# Nanobody design against a Phycisphaerales nucleotidyltransferase domain-containing protein

The target is a nucleotidyltransferase domain-containing protein from Phycisphaerales.

Target sequence: MGQRNNMLVINGVSFDLDAISSLCRRAGVVRAYLFGSILTDRFTPQSDVDILVETDADHRPGLLALGGLQMDLSELVGRTVHLSMLSGVPMEDRRRLLSGARVLDAA

Starting nanobody, numbered sequentially along the chain: QVQLAESGGGLVQPGGSLRLSCSASGGTLRIYFMGWYRQAPGKQRELVASISMLSSGFTNYADSVKGRFTISRDNVEKRVYLEMNNLKPEDTAVYYCNAADSRGDYWGQGTQVTVSS

Co-folded model of the target and the binder:
């Protein structure tokens, strides 16, 4: 293979970190995280993949752009992706949610 | 390597219109995005518009161009268009086509757009 992918595999799901980072950056996402059942033994073949995103305070993607990103990430991941924005998480829950999350960081 | 071919720049009066075109060729990796950035003298290069080359085709626009500029694509030909309407002097810049794959960004040579009476 002439291509080198930066792959993360969790619970049998493959995450092409370079591709995910490229899509996220284009949508105005500055950081993305895995959270939820994908990081636990409760994940099943029917489970959605939960991805949490941070955006620039001055770059708020529109609802259509976020929906499109969710569709394209689902295409890349090969499973239904459910996006959540960190800004939509109640302030009291953010530290706990982030402490259990896995950064989707391209090397 | 991905190579980008741009066209469509020029000189127009305020209120006028231009259409930019860009095609991508040469690469072996899937292109995820194409779009347009611009750089005015003394300013940083800034996003103007981008469009997903994946199934959704979602778009993003700089706030300064919303309602006036429209990006569209021909995903088969790996070509994008930027329709620029109601042009203003502040739109004057070099416009660069951009494409992105998992390895990074590719840039065109730039085309000058000048909006002046």
């Amino acid at each position: 293979m002439g291509q080198r992918n930066n792959m993360l595999v969790i619970n049998g799901v493959s995450f092409d970190l370079d591709a995910i980072s490229s899509l996220c950056r284009r949508a105005g996402v500055v950081r993305a995280y895995l959270f939820g059942s994908i990081l636990t033994d409760r994940f099943t073949p029917q489970s959605d993949v939960d991805i949490l995103v941070e955006t620039d305070a001055d770059h708020r993607p529109g609802l259509l752009a976020l929906g499109g990103l969710q569709m394209d990430l689902s295409e890349l991941v090969g499973r239904t992706v459910h996006l959540s924005m960190l800004s939509g998480v109640p302030m009291e829950d953010r530290r706990r949610l982030l402490s259990g999350a896995r950064v989707l960081d391209a090397a | 390597q991905v190579q980008l071919a741009e066209s469509g720049g020029g000189l127009v009066q305020p209120g006028g219109s231009l259409r930019l075109s860009c095609s991508a060729s040469g690469g072996t990796l899937r292109i995820y995005f194409m779009g347009w950035y611009r750089q005015a003298p003394g300013k940083q290069r800034e996003l103007v518009a981008s469009i997903s080359m994946l199934s959704s085709g979602f778009t993003n626009y700089a706030d300064s161009v919303k309602g006036r500029f429209t990006i569209s694509r021909d995903n088969v030909e790996k070509r994008v268009y930027l329709e620029m309407n109601n042009l203003k002097p502040e739109d004057t810049a070099v416009y660069y086509c951009n494409a992105a794959d998992s390895r990074g960004d590719y840039w065109g040579q730039g085309t000058q757009v000048t909006v002046s009476s």

All structures and changes in binding described here come from computation, not experiment.

## CDR2 and its neighbors on the target's helices

Round 1 introduces S52I into the starting nanobody, our initial working design, and gives a predicted loss. Ser52, in CDR2, hydrogen-bonds to target Asp72, whereas the variant cannot be placed reliably on the target. Isoleucine has no hydroxyl to offer the carboxylate and is bulkier, and either difference could be responsible. Serine stays.

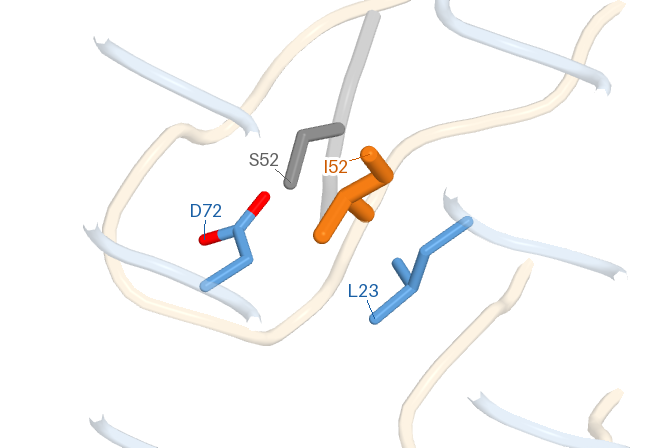
S52I beside target Leu23 and Asp72, with the old side chain in gray, the new one in orange and target residues in blue. Dashes in these pictures mark polar contacts in a single prediction; some don't hold up in repeat predictions, and the text doesn't count them.

In round 2, S56N + F58W + S102T is predicted to destabilize the complex and is set aside. Ser56 hydrogen-bonds to target Asp72 and the backbone of target Gly68, while Phe58 lies against target Ala27, Ala65, Gly68, Leu69 and Asp72. In CDR3, Ser102 touches target Asp18. All three replacements are larger, so crowding is plausible, but the variant's position is too uncertain to show it.

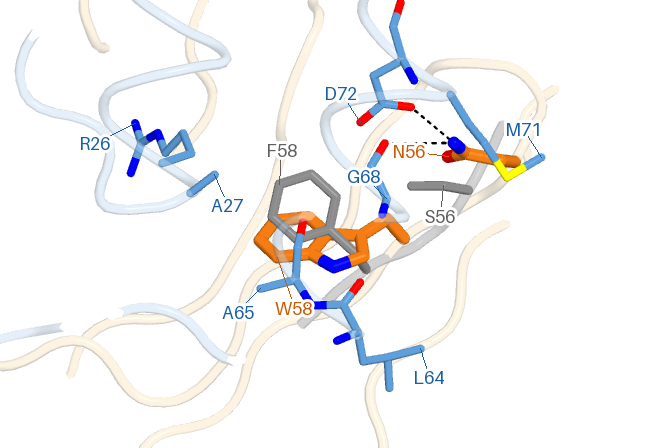
F58W and S56N near target Arg26, Ala27, Ala65, Gly68 and Asp72.

Round 3, S52G + S56D + A100P, also brings a predicted loss, with no dependable binding arrangement. It removes both serine hydroxyls that bond to target Asp72 and puts a negative charge near that acid. Proline also constrains CDR3, where Ala100 only grazes target Ser22 and Arg26. These effects cannot be separated, and none of the mutations is kept.

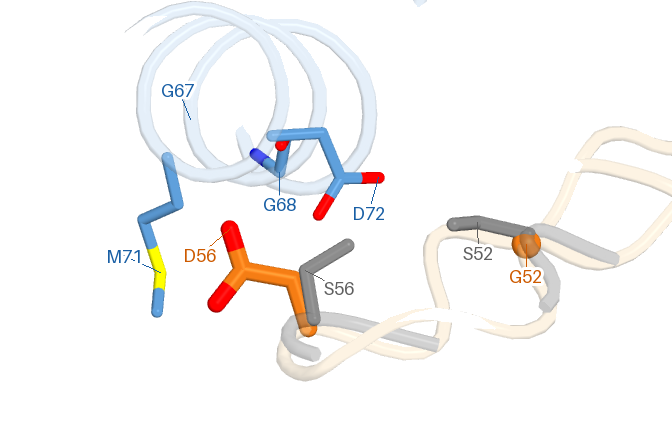
S56D and S52G, overlaid on the earlier design's pose, near target Gly68, Met71 and Asp72.

F33D, in round 4, is predicted to weaken binding. The CDR1 ring it removes rests against target Leu23 and Arg26. Aspartate might in principle pair with the arginine, but no convincing complex emerges. The likely lesson is that nonpolar cover for the target's leucine matters more here than an opposite charge, and Phe33 remains.

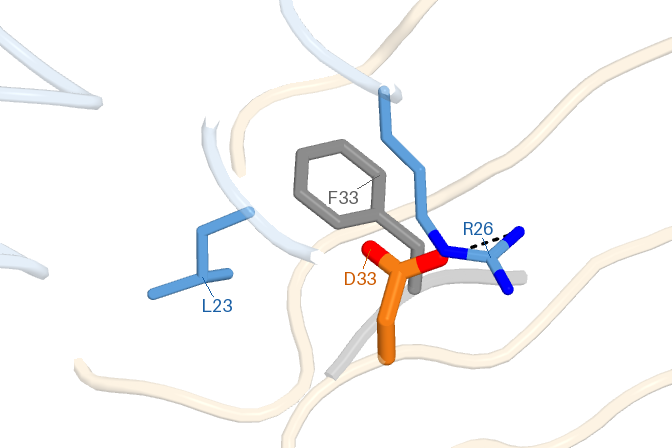
F33D beside target Leu23 and Arg26.

Round 5 combines S52R + S56M + F58Y for a predicted loss and is discarded. Two long side chains replace the serines that bond to target Asp72, and the ring lying over target Gly68 acquires a hydroxyl. Arginine complements aspartate in charge, but it may not fit where serine does. With no trustworthy placement for the variant, this remains conjecture.

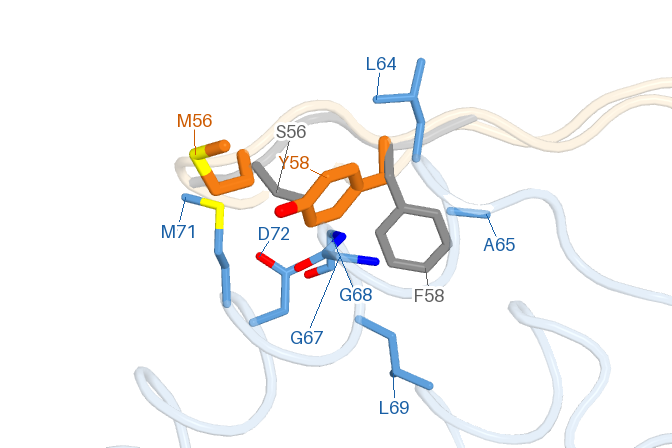
F58Y and S56M, overlaid on the earlier design's pose, near target Ala65, Gly68, Met71 and Asp72.

Round 6 tests S55K, which leaves predicted binding essentially unchanged. Ser55 hydrogen-bonds to target Glu75 through both its backbone and its side chain. Lysine keeps the backbone bond and lies along target Met71 and Glu75 without forming a salt bridge, while the nanobody's Leu54 also picks up contact with that glutamate. Added packing appears to offset the lost bond. The working design keeps serine.

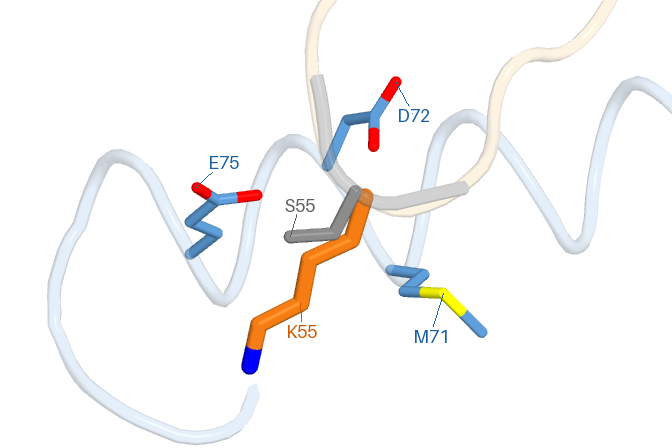
S55K beside target Met71, Asp72 and Glu75.

In round 7, L54F + S55D + F58L is predicted to destabilize the complex and is not adopted. Leu54 normally nestles among target Leu23, Asp72 and Leu76, where a ring may be awkward. Asp55 would bring a like charge toward target Glu75, and Leu58 reduces the surface offered to the helix around target Gly68. The variant has no well-defined pose, and no single mutation can be blamed.

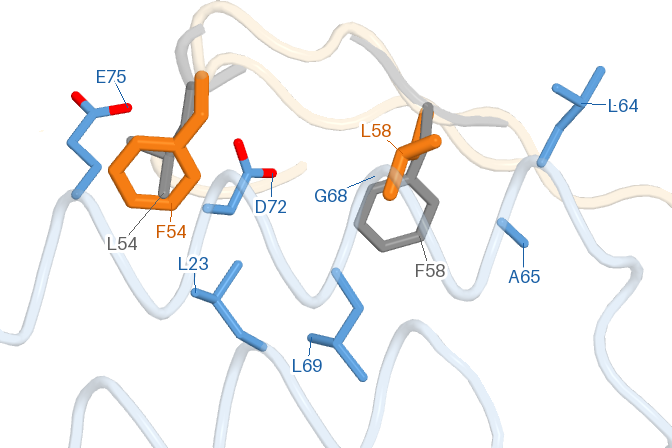
F58L and L54F, overlaid on the earlier design's pose, near target Leu23, Ala65, Gly68 and Asp72.

A predicted loss follows L54G + D101T + S102A in round 8, so the starting sequence stands. Glycine removes the side chain that meets target Leu23 and Leu76. In CDR3, Asp101 only brushes target Ser22, and Ser102 touches target Asp18. Lost hydrophobic packing is a reasonable suspect, although the variant cannot be positioned well enough to check.

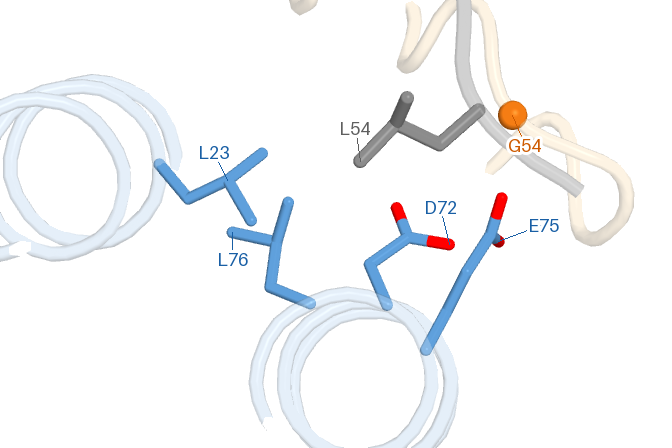
L54G near target Leu23, Asp72, Glu75 and Leu76.

## CDR1 and CDR2 around target Leu23

Round 9, F33L + S55K + G104A, yields a predicted gain and becomes the working design. Leu33 retains the ring's contacts with target Leu23 and Arg26 and adds target Ser22. Lys55 packs against target Met71 and keeps the backbone bond to target Glu75. Ala104 just reaches target Arg4, where glycine had no steady partner.

The neighbors adjust too. The nanobody's Tyr32 gains target Ser22 and Leu23, and framework Tyr37 hydrogen-bonds to target Arg26. Meanwhile Leu54 loses target Leu23, and Phe58 loses target Ala65 and Leu69. Since S55K alone was neutral, the benefit probably involves one or both of the other mutations.

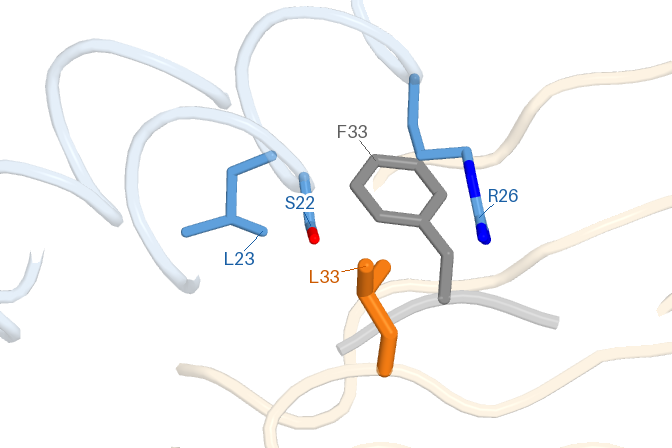
F33L beside target Ser22, Leu23 and Arg26.

Y32M, in round 10, makes no appreciable predicted difference. Tyr32 hydrogen-bonds to target Arg4 and covers target Ala19, Ser22 and Leu23, of which methionine retains only Ala19. Elsewhere some contacts lapse and others form, including Leu54 with target Leu23 and Phe58 with target Leu69. That redistribution may compensate. Tyrosine is retained.

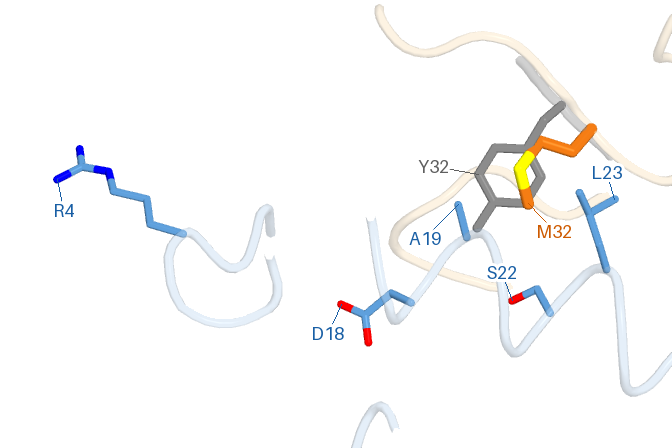
Y32M near target Arg4, Ala19, Ser22 and Leu23.

Round 11 applies L33F + K55S + F58Y and is rejected with a large predicted loss. It reverses two mutations from round 9, giving up Leu33's fit against target Ser22, Leu23 and Arg26 and Lys55's contact with target Met71. It also adds a hydroxyl to Phe58, which now lies against target Leu23, Arg26, Ala27, Gly68 and Asp72. No reliable pose results, so the contribution of each change is unresolved.

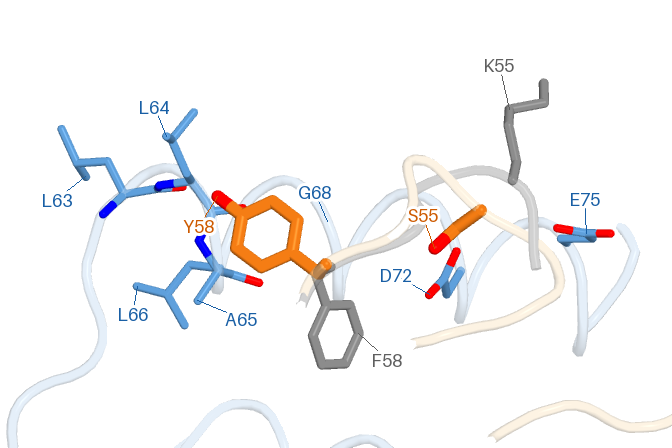
F58Y and K55S, overlaid on the earlier design's pose, near target Ala65, Gly68, Asp72 and Glu75.

In round 12, Y32F + L54F + D105A is predicted to destabilize the complex severely, and the working design is unchanged. The mutations remove Tyr32's hydrogen bond and Asp105's salt bridge, both to target Arg4, and enlarge the residue against target Asp72, Glu75 and Leu76. Depriving the arginine of two partners could be costly, though the variant's placement is too doubtful to confirm it.

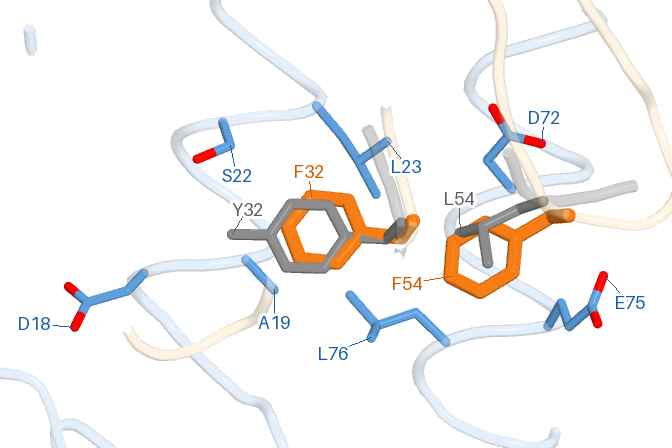
Y32F and L54F near target Ala19, Leu23, Asp72, Glu75 and Leu76.

Round 13 makes F58L alone, for a large predicted gain that is carried forward. Phe58 touches target Leu23, Arg26, Ala27, Gly68 and Asp72, whereas leucine packs against target Ala65. The nanobody's Ser50 gains a hydrogen bond to target Arg26, while Tyr32 loses target Ser22 and Ser56 loses target Met71.

More extensive contact is therefore not necessarily better. The smaller side chain may let the surfaces settle and give the target's arginine room to reach Ser50. The same mutation was part of the predicted loss in round 7, so its companions or the earlier background probably masked its value.

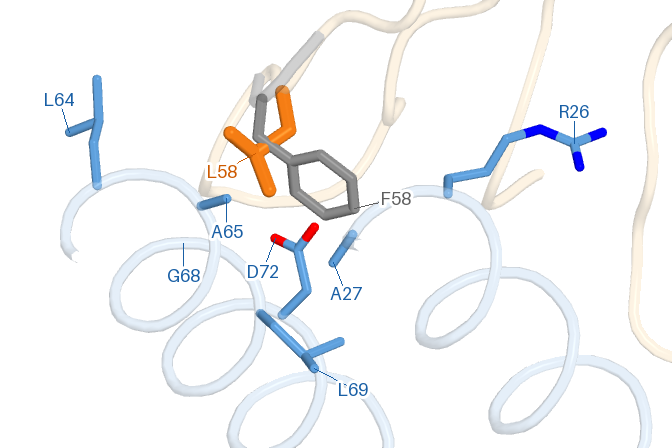
F58L near target Arg26, Ala27, Ala65, Gly68 and Asp72.

## CDR3 and the target's N-terminal loop

Round 14, D101N + S102A + R103K, produces a predicted loss and is dropped. Asp101 makes a backbone hydrogen bond to target Arg4, but asparagine has no persistent target contact. Ala102, like serine, only skims target Arg4 and Asp16. Lys103 preserves the bond between its backbone and that of target Arg4 and adds contact with target Gln3. The change at 101, which also removes a negative charge near the arginine, is the most visible cost but is not isolated.

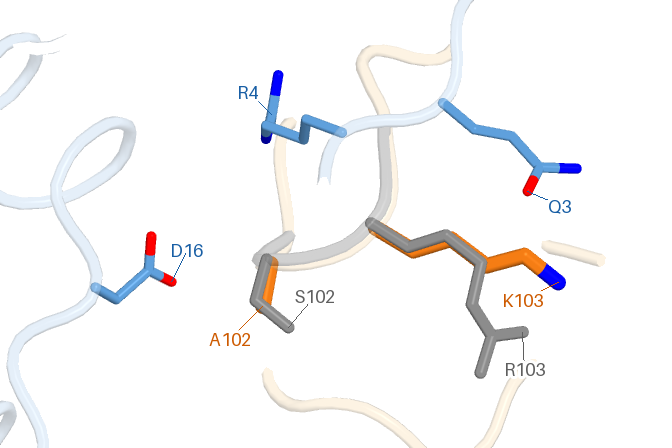
R103K and S102A near target Gln3, Arg4 and Asp16.

In round 15, R30N + A100E + R103N is predicted to stabilize the complex and becomes the working design. Ala100 scarcely reaches target Arg4, but glutamate forms salt bridges with both target Arg4 and Arg26 and hydrogen-bonds to target Ser22. Asn103 keeps the main-chain bond to target Arg4. In CDR1, Asn30 gives up arginine's salt bridge to target Glu75 and finds no lasting replacement. An acid linking two target arginines is an attractive explanation, although removing two positive charges from the nanobody could also contribute.

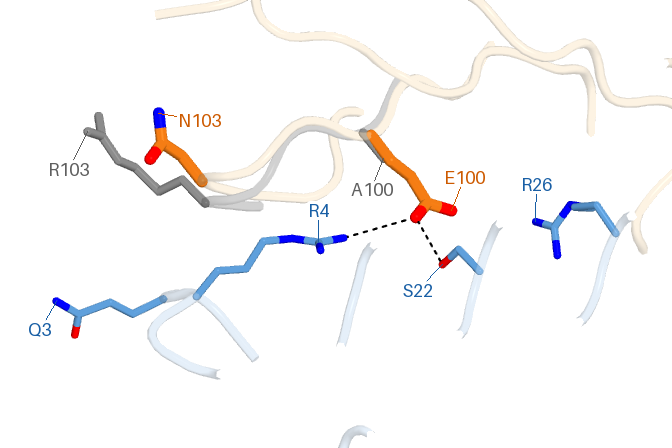
R103N and A100E near target Gln3, Arg4, Ser22 and Arg26.

Y32Q + S50Y + S102D, in round 16, incurs a large predicted loss and is not kept. Glutamine replaces the ring that covers target Ala19 and Leu23 and bonds to target Arg4. A bulky tyrosine replaces the serine bonded to target Arg26, and Asp102 brings a negative charge near target Asp16. Any of these could interfere, and no credible pose is available to distinguish them.

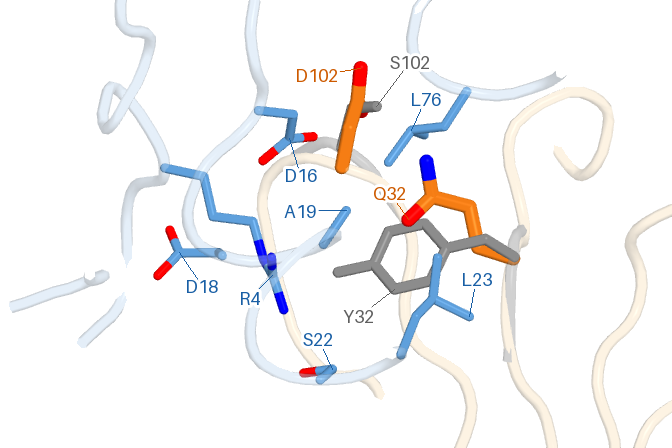
Y32Q and S102D, overlaid on the earlier design's pose, near target Arg4, Asp16, Ala19 and Leu23.

Round 17 tries Y32A + N103Y + D105W, which is predicted to destabilize the complex greatly and is discarded. All three original residues engage target Arg4: Tyr32 by a hydrogen bond, Asn103 through its backbone and Asp105 by a salt bridge. The variant's binding geometry is unresolved. As in round 12, the tyrosine and aspartate are lost together, which suggests that this polar network matters without showing which member matters most.

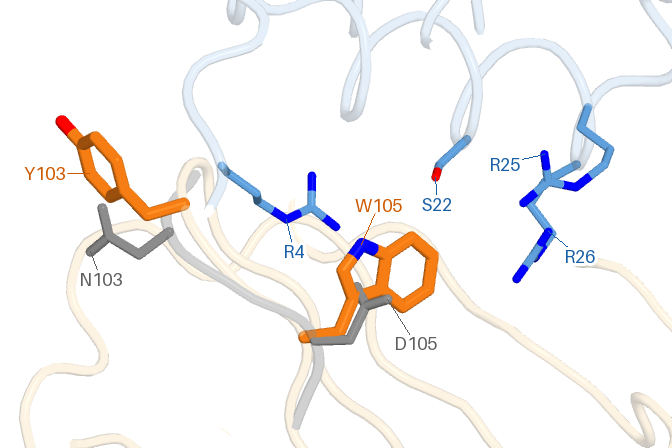
D105W and N103Y, overlaid on the earlier design's pose, near target Arg4, Ser22, Arg25 and Arg26.

## The surroundings of target Arg26

Round 18 makes S50W, with a predicted loss. Tryptophan packs against target Arg26 in place of serine's hydrogen bond. Framework Leu47 and Asn60 both lose contact with that arginine, and Leu58 loses its contact with target Ala27, although Leu54 gains target Leu76. The large ring seems to displace its neighbors, a reading also consistent with S50Y in round 16. Ser50 stays.

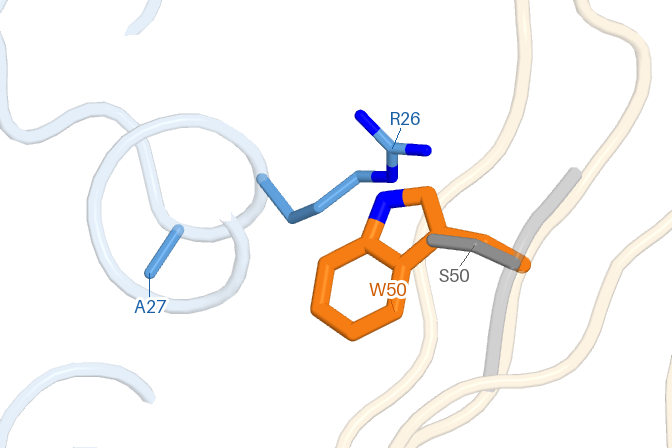
S50W beside target Arg26 and Ala27.

In round 19, K55S + E100A + S102A gives a large predicted loss and is rejected. Ser55 keeps lysine's backbone bonds to target Asp72 and Glu75 and its contact with target Met71, and trades packing on the glutamate for a hydrogen bond. Ala102 remains peripheral, and Leu54 regains target Leu23. Ala100, however, loses both salt bridges, to target Arg4 and Arg26, and the bond to target Ser22. Because serine and lysine at 55 were comparable in round 6, removing Glu100 is the likeliest cause, though S102A cannot be excluded.

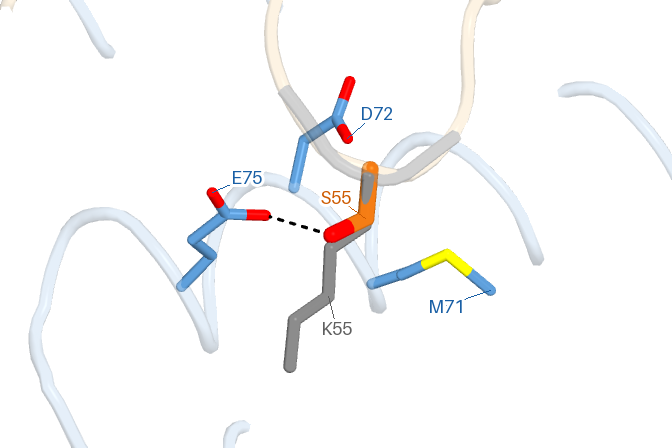
K55S beside target Met71, Asp72 and Glu75.

## The interface as a whole

The best design is the one from round 15, carrying R30N + F33L + S55K + F58L + A100E + R103N + G104A. It shows a large predicted gain over the start, and its interface is modelled with confidence.

Final sequence: QVQLAESGGGLVQPGGSLRLSCSASGGTLNIYLMGWYRQAPGKQRELVASISMLKSGLTNYADSVKGRFTISRDNVEKRVYLEMNNLKPEDTAVYYCNAEDSNADYWGQGTQVTVSS

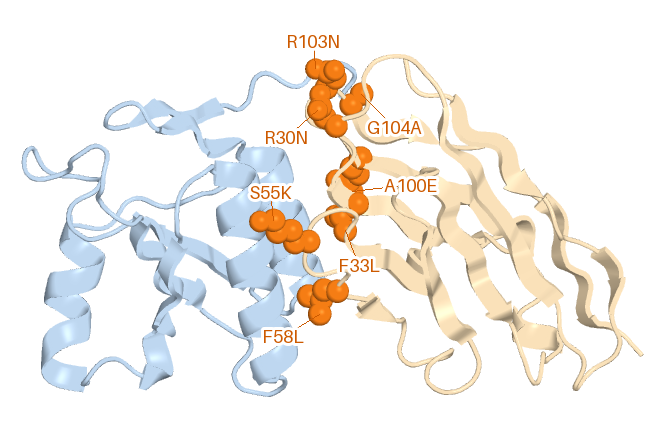
The whole final complex, with the target in pale blue, the nanobody in pale orange and the side chains that differ from the start as orange spheres.

The predictions favor a binder that surrounds target Arg4 and Arg26 with acidic and hydrogen-bonding groups. Glu100 spans both arginines. Tyr32, Asp105 and the backbone at 101 and 103 engage target Arg4, while Tyr37 and the small Ser50 bond to target Arg26.

On the target's helices, the predictions favor moderate nonpolar side chains: Leu33 against target Leu23, Leu54 beside target Asp72 and Glu75, and, with the clearest evidence, Leu58 against target Ala27 and Ala65. Target Asp72 appears best served by small hydroxyl donors at 52 and 56. Position 55 bonds through its backbone and accepts serine or lysine, and position 32 tolerates methionine.

The single mutations argue against aspartate at 33, isoleucine at 52 and tryptophan at 50, and against keeping phenylalanine at 58. The combined mutations suggest, less certainly, avoiding added acids near target Asp72 and Glu75, a ring or glycine at 54, and removal of the CDR3 carboxylates that face the target's arginines.